Our target is an Hpt domain-containing protein from Roseibium.

Target sequence: MVDAFDGRITELTAAFTKRLAAELDMLEKFGQELENSAADAAMFDRVCHVVHRLAGSSRVFGFGELTAPAQEVETLIANKAAPERIAEGTRQLADDIRRSISH

Starting binder: SEEEEEEEEEFYSLFKQLIEQLIKIAEKNDKNVPPEDVKELREFHQLLKKSGPKNAEKGLRKALKLIKKAAKKLKKKAKKEKQ

The predicted pose of the binder on its target:
């Protein structure tokens, strides 16, 4: 029974990692949209949701290195920072995610 | 995006199953899992069943911490019984 529970945690961690890959793609798109002055309110809302979730839960799944960069992007968006600042933060978060899922 | 939403739904489906499993184990082993932790897991499980993942985001971090805490305690007990 406990061994089956470990298998469930492993499945959940794999699902979290798979979701990280999809979120990386979305963040890269967001960065491009910021550079082209094309990011709309819906994309900002989507990104804010994602980075809030990453800041809150990444450590539990062994991705604690994502907490600070995710929180930085969340803060930049909440403070209505210049798009260039948000793009820099987004690029850093995307790089961190890529490193985390590639090893 | 559609891919992001699909992965989120998959994650929460597995999460819901994990909570249900943990609650069943905890009911058989109430001495090792605090009753308040089980109550919070049940409340979160009902939120997921009723409202889906978007409304459940607020409680996610807390529920994950409770799951990890309970799993650690159950693993510790299982080791002890084998010895």
């Amino acid at each position: 029974m406990v061994d089956a529970f470990d298998g469930r945690i492993t499945e959940l961690t794999a699902a979290f990692t798979k979701r990280l890959a999809a979120e990386l793609d979305m963040l890269e798109k967001f960065g491009q949209e910021l550079e082209n002055s094309a990011a709309d309110a819906a994309m900002f809302d989507r990104v804010c949701h994602v980075v809030h979730r990453l800041a809150g839960s990444s450590r539990v799944f062994g991705f604690g290195e994502l907490t600070a960069p995710a929180q930085e992007v969340e803060t930049l968006i909440a403070n209505k920072a210049a798009p260039e600042r948000i793009a820099e933060g987004t690029r850093q978060l995307a790089d961190d995610i890529r490193r985390s899922i590639s090893h | 995006s559609e891919e992001e939403e699909e992965e989120e739904e998959e994650f929460y489906s597995l999460f819901k199953q994990l909570i249900e499993q943990l609650i069943k184990i905890a009911e058989k082993n109430d001495k090792n899992v605090p009753p308040e932790d089980v109550k919070e897991l049940r409340e979160f499980h009902q939120l997921l069943k009723k409202s889906g993942p978007k409304n459940a985001e607020k409680g996610l971090r807390k529920a994950l911490k409770l799951i990890k805490k309970a799993a650690k305690k159950l693993k510790k007990k299982a080791k002890k019984e084998k010895q």

Every structure and binding effect we discuss is a computed prediction, and none has been measured.

We begin with p.Tyr12Trp, in the binder's first helix, where the tyrosine only grazes target Arg19. Under this variant, interaction with the target is predicted to be essentially unaffected. Tryptophan also just brushes Arg19, so the larger ring probably finds little extra surface to cover. We keep the starting design as our running best.

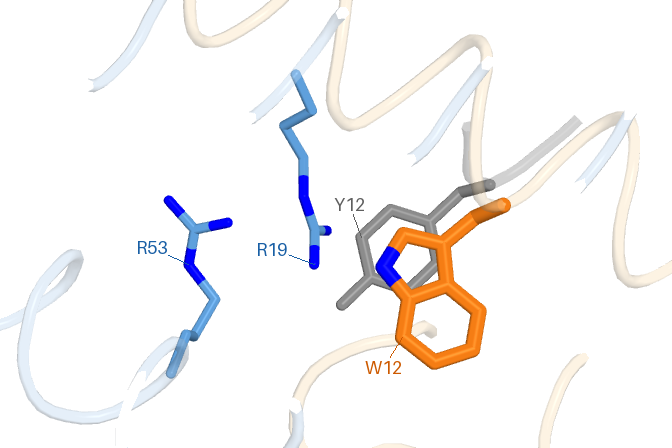
Binder substitution p.Tyr12Trp near target Arg19 and Arg53, with the old side chain gray, the new one orange and target residues blue. Dashes in these pictures mark polar contacts in a single prediction; the text follows the consensus of the predictions, so the two can differ.

Next is p.Glu4Lys/p.Leu64His. Binder Glu4 sits near the like charge of target Glu23, while Leu64, in the third helix, rests against target Val60 and Phe61. Introduced into the running best, the pair produces a predicted loss in binding. The variant cannot be placed reliably on the target. A polar histidine may suit that greasy patch poorly, although either substitution could be responsible.

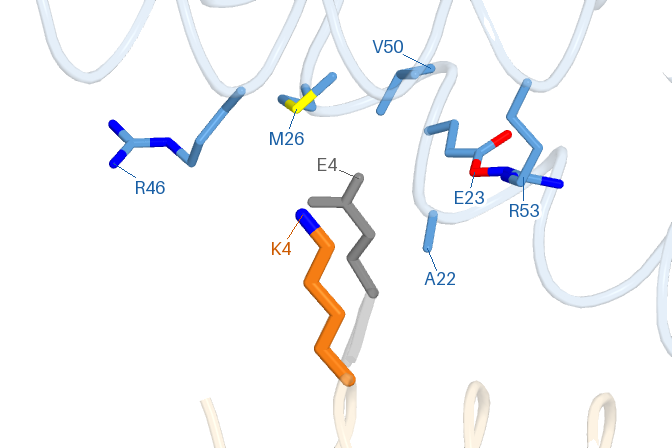
p.Glu4Lys, with target Ala22, Glu23 and Met26 among the residues drawn.

Now consider p.Leu18Phe/p.Arg61Ser. Binder Leu18 lies against target Phe5, Arg8 and Ile9, and Arg61 is close to another positive charge, target Arg59. It seems from the prediction that this variant binds more strongly than the running best. Phe18 keeps the leucine's partners and also reaches target Leu12. Ser61 meets target Ser57 and hydrogen-bonds to the backbone of Gly56, while binder Glu8 switches its salt bridge from Arg53 to Arg19. Fuller packing and relief of repulsion could both contribute, and we carry both substitutions forward.

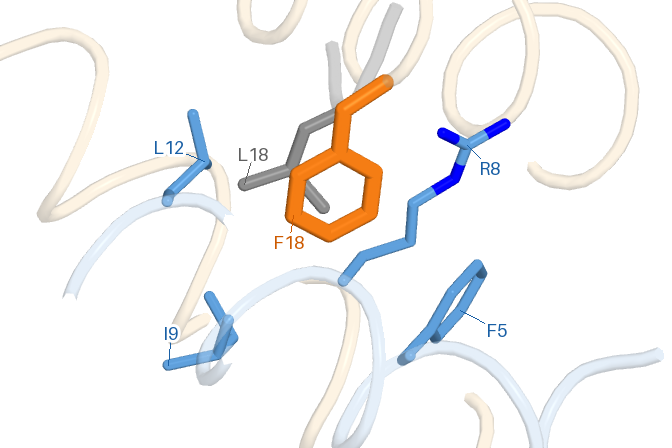
p.Leu18Phe beside target Phe5, Arg8, Ile9 and Leu12.

In p.Gln21Val/p.Ser61Thr, we replace that new serine together with binder Gln21, which hydrogen-bonds to target Arg8. Here we have a binder that is predicted to underperform the running best by a wide margin. No dependable binding arrangement emerges. Valine cannot make the glutamine's hydrogen bond, and threonine's extra methyl might crowd the target near Gly56, but we cannot separate these possibilities.

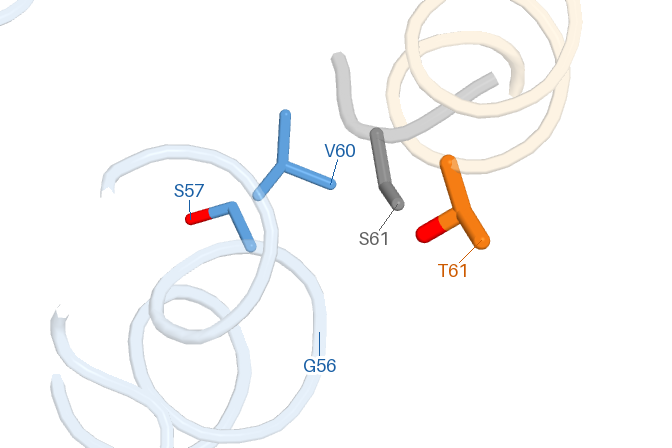
p.Ser61Thr beside target Gly56, Ser57 and Val60.

With p.Glu57Asn we change a single residue of the third helix. This glutamate forms salt bridges with target Arg19 and Arg53 and also touches His49. The variant behaves, in the model, as a compromised binder. Its position on the target is uncertain, but the likely explanation is that a shorter, neutral amide cannot replace an acid between arginines.

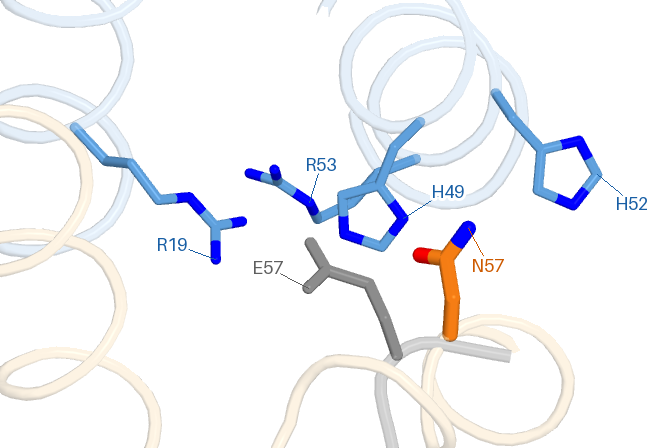
p.Glu57Asn among target Arg19, His49, His52 and Arg53.

We turn to p.Glu4Ile/p.Leu64Phe. In the running best, binder Glu4 touches target Met26, and Leu64 covers Val60 and Phe61. Under this variant, interaction with the target is expected to be strongly favoured. Ile4 lies across target Ala22, Glu23 and Met26, and Phe64 extends the leucine's footprint to Ile9 and Leu12. Both plausibly bury more nonpolar surface, outweighing the loss of binder Ser61's hydrogen bond, though neither can claim the credit alone. This becomes the running best.

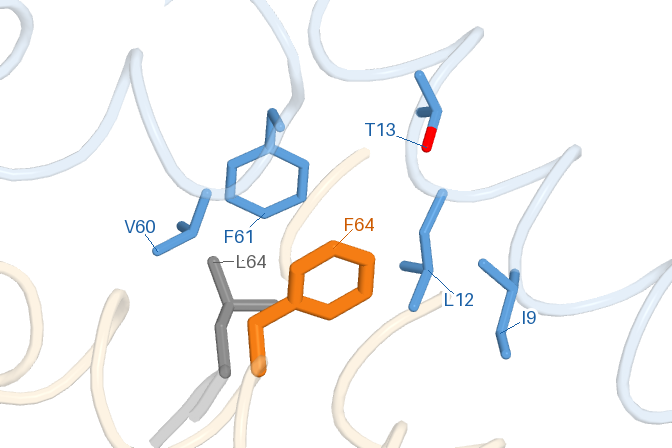
p.Leu64Phe with target Ile9, Leu12, Thr13, Val60 and Phe61.

Next comes p.Glu57Met/p.Lys68Arg. Binder Glu57 now pairs with target Arg19 and leans on Arg53, while Lys68 touches target Ile9 and hydrogen-bonds to the backbone of Val60. Introduced into the running best, these substitutions produce a large computed loss in binding. The model settles on no trustworthy complex. Removing the acid is the natural suspect, given what we saw with asparagine, but the bulkier tip of Arg68 may contribute.

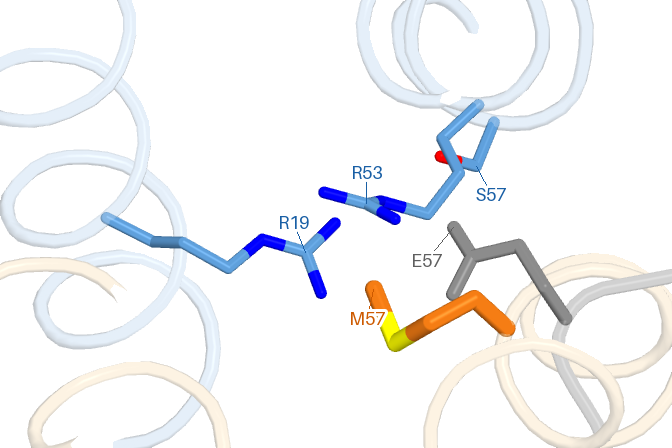
p.Glu57Met, laid onto the earlier design's pose, near target Arg19, Arg53 and Ser57.

Variant p.Glu57Arg/p.Ser61Ala changes the same glutamate, along with the binder serine that now sits against target Val60. It appears, computationally, to bind less strongly than the running best. Arg57 touches target His49 and has no salt bridge to Arg19, while Ala61 contacts Ser57 and Val60. Since alanine remains in contact, the likelier problem is a positive charge placed among the target's arginines.

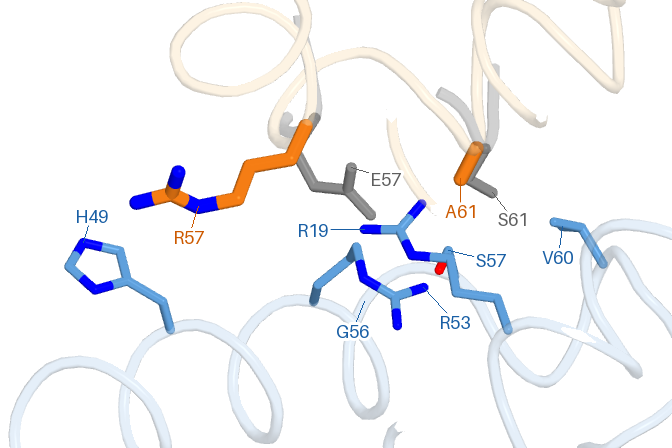
p.Glu57Arg/p.Ser61Ala, with target Arg19, His49, Arg53, Ser57 and Val60 among the residues drawn.

Back in the first helix, we try p.Phe15Ser/p.Ile25Glu. Binder Phe15 contacts target Leu12 and Phe61, and Ile25 contacts Val2 and Phe5. This binder is predicted to fall far short of the running best. Ser15 scarcely reaches Leu12, Glu25 touches Met1 instead of the isoleucine's partners, and binder Phe18 loses target Phe5. Both substitutions put polar groups where hydrophobic ones met the target, which probably loosens the packing along this helix.

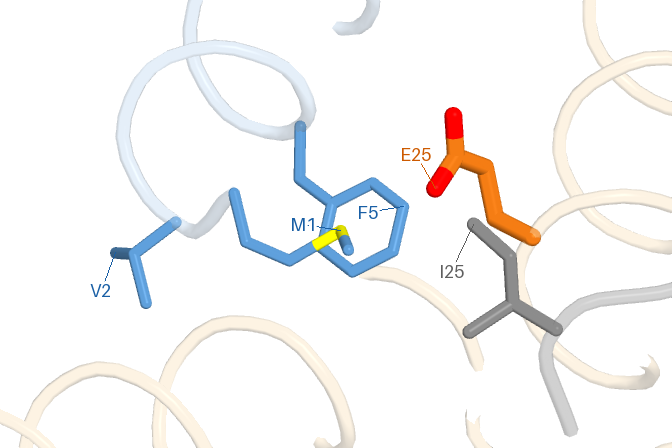
p.Ile25Glu near target Met1, Val2 and Phe5.

Now take p.Ile67Ala, at a third-helix position with no consistent contact to the target. In the prediction, this variant behaves as a binder roughly equivalent to the running best. Alanine makes no lasting contact either, and some contacts gained elsewhere bring no clear benefit. The position apparently matters little to the interface, and we retain isoleucine.

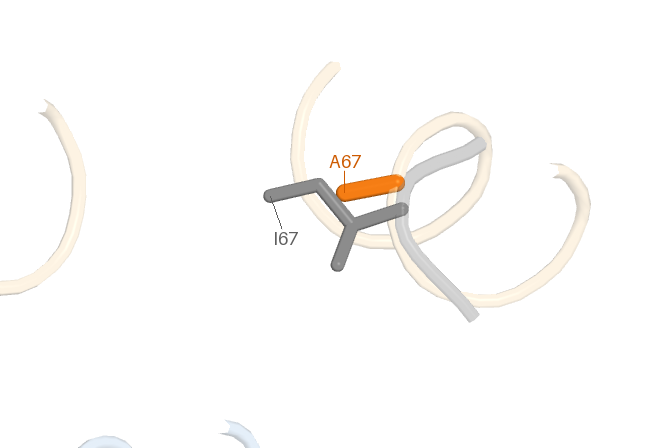
p.Ile67Ala, with no target residue close enough to be drawn.

In p.Phe64Val/p.Lys68Tyr, we replace the binder ring that spans target Ile9, Leu12, Val60 and Phe61, and the lysine that touches Ile9 and bonds to the Val60 backbone. Under this variant, the modelled interaction is disfavoured. Val64 keeps Val60 and Phe61 but no longer reaches Ile9 or Leu12. Tyr68 stays against Ile9 without the hydrogen bond. An underfilled hydrophobic patch, the missing bond, or both could explain the result.

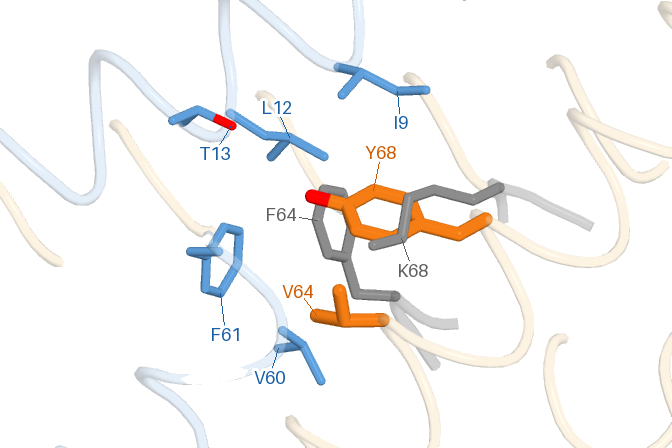
p.Phe64Val/p.Lys68Tyr with target Ile9, Leu12, Thr13, Val60 and Phe61.

Our next variant is p.Phe11Gln/p.Ile25Tyr. Binder Phe11 nestles against target Ala15, Phe16 and Phe61, and Ile25 rests on Val2 and Phe5. Introduced into the running best, the pair produces a steep drop in predicted binding. Gln11 hydrogen-bonds to target Arg19 but gives up the ring's nonpolar contacts, and Tyr25 touches Met1 and Val2 while losing Phe5. An exposed hydrogen bond is probably poor compensation for that packing, although we cannot divide the loss between the substitutions.

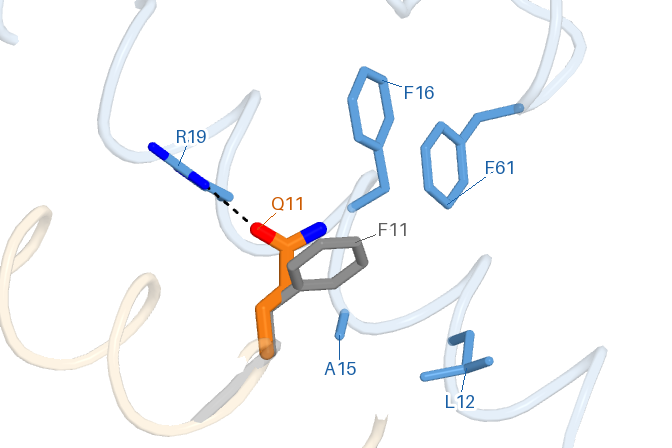
p.Phe11Gln among target Leu12, Ala15, Phe16, Arg19 and Phe61.

With p.Lys54Val we alter a lysine in the binder's third helix that has no persistent partner on the target. It seems that this variant binds more strongly than the running best, as modelled. Valine has no persistent partner either, so the contacts do not explain the gain. Removing a positive charge near a basic part of the target might help, but that is conjecture. We carry Val54 forward.

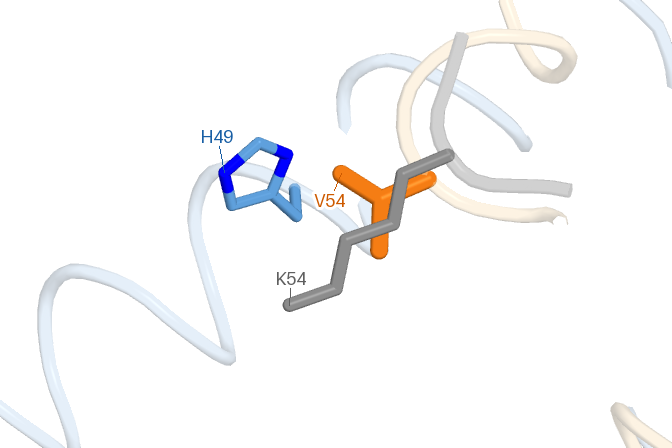
p.Lys54Val near target His49.

Now we take p.Phe11Gln by itself, replacing the binder ring that lies against target Ala15, Phe16, Arg19 and Phe61. This binder is computed to underperform the running best severely. We get no reliable picture of the complex. This substitution is therefore sufficient for a large predicted loss, presumably because the ring anchors the first helix. Whether tyrosine is tolerated at position 25 remains open.

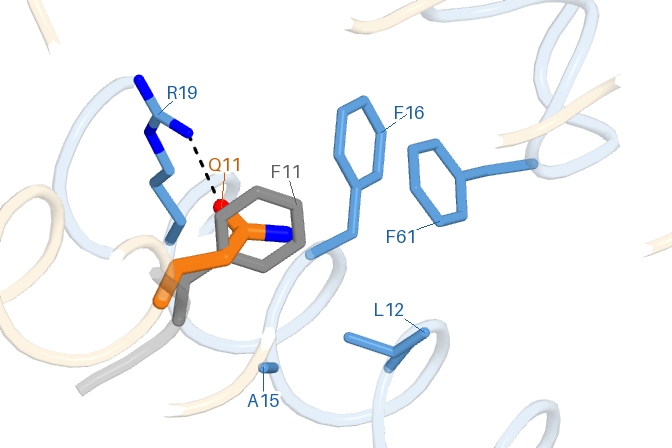
p.Phe11Gln with target Leu12, Ala15, Phe16, Arg19 and Phe61.

Consider p.Gln21Asp/p.Ile25Phe. Binder Gln21 touches target Phe5 and hydrogen-bonds to Arg8, while Ile25 covers Val2 and Phe5. The variant behaves as a badly compromised binder in the prediction. Asp21 gains a salt bridge to Arg8 but loses Phe5, and Phe25 trades Val2 for Met1. Farther away, the salt bridges from binder Glu8 to Arg19 and from Glu57 to Arg53 disappear. The shorter acid or the larger ring may shift how the binder sits, at a cost the new salt bridge does not repay.

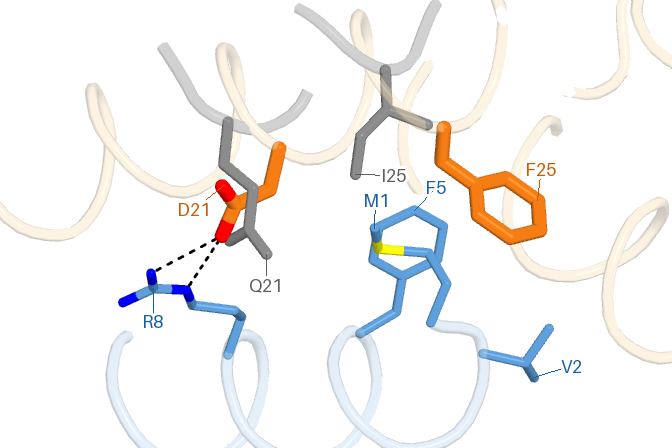
p.Gln21Asp/p.Ile25Phe beside target Met1, Val2, Phe5 and Arg8.

In p.Glu8Met/p.Phe15Leu, we replace a binder glutamate that forms a salt bridge with target Arg19, and a ring that touches Leu12. Under this variant, interaction with the target is expected to be largely unaffected. Met8 lies along Arg19 and Arg53, and Leu15 preserves the Leu12 contact. Packing against the arginines may offset the lost charge pairing, and position 15 may need hydrophobic bulk more than a ring, though opposing effects could also cancel. The running best stands.

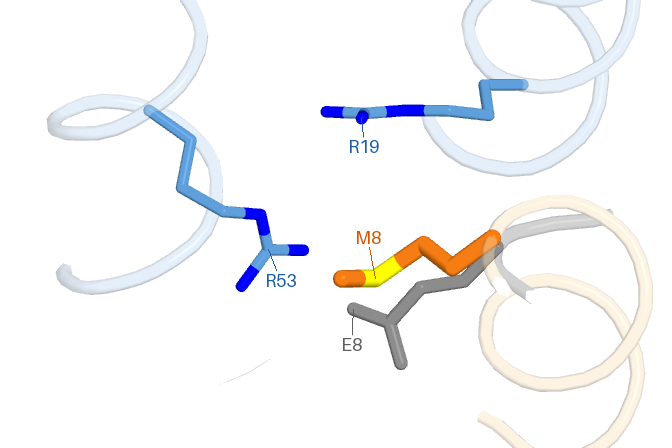
p.Glu8Met beside target Arg19 and Arg53.

Our best design overall is thus p.Glu4Ile/p.Leu18Phe/p.Lys54Val/p.Arg61Ser/p.Leu64Phe. It is predicted to bind far better than the starting design, with a confidently modelled interface.

Final binder: SEEIEEEEEEFYSLFKQFIEQLIKIAEKNDKNVPPEDVKELREFHQLLKKSGPVNAEKGLSKAFKLIKKAAKKLKKKAKKEKQ

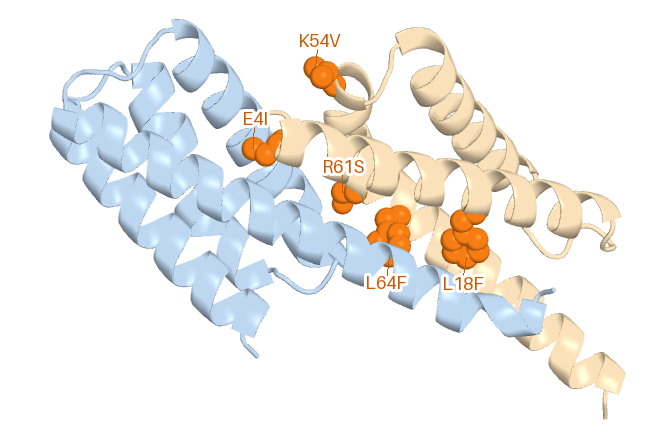
The whole final complex, with the target pale blue, the binder pale orange and side chains that differ from the start as orange spheres.

So what does this target want? The predictions favour broad hydrophobic coverage of target Phe5, Ile9, Leu12, Phe16, Val60 and Phe61 by the binder's first and third helices. Binder Phe11 has the clearest individual support. Phenylalanines at 18 and 64 and isoleucine at 4, against target Ala22 and Met26, belong to the best design, though each arrived with another substitution. Position 15 appears to accept either phenylalanine or leucine.

Around that core, the predictions favour an acid at binder position 57, facing target Arg19 and Arg53, a small side chain at 61, and valine over lysine at 54. They also favour keeping binder Gln21 beside target Arg8, Ile25 against Val2 and Phe5, and Lys68 at the Val60 backbone, although these were changed only in pairs. Binder positions 12 and 67, and perhaps 8, offer more freedom.

The changes to avoid, on this computed evidence, are polar or undersized side chains in the hydrophobic core, neutralising or reversing the charge at binder position 57, and giving up nonpolar packing for an exposed hydrogen bond or salt bridge.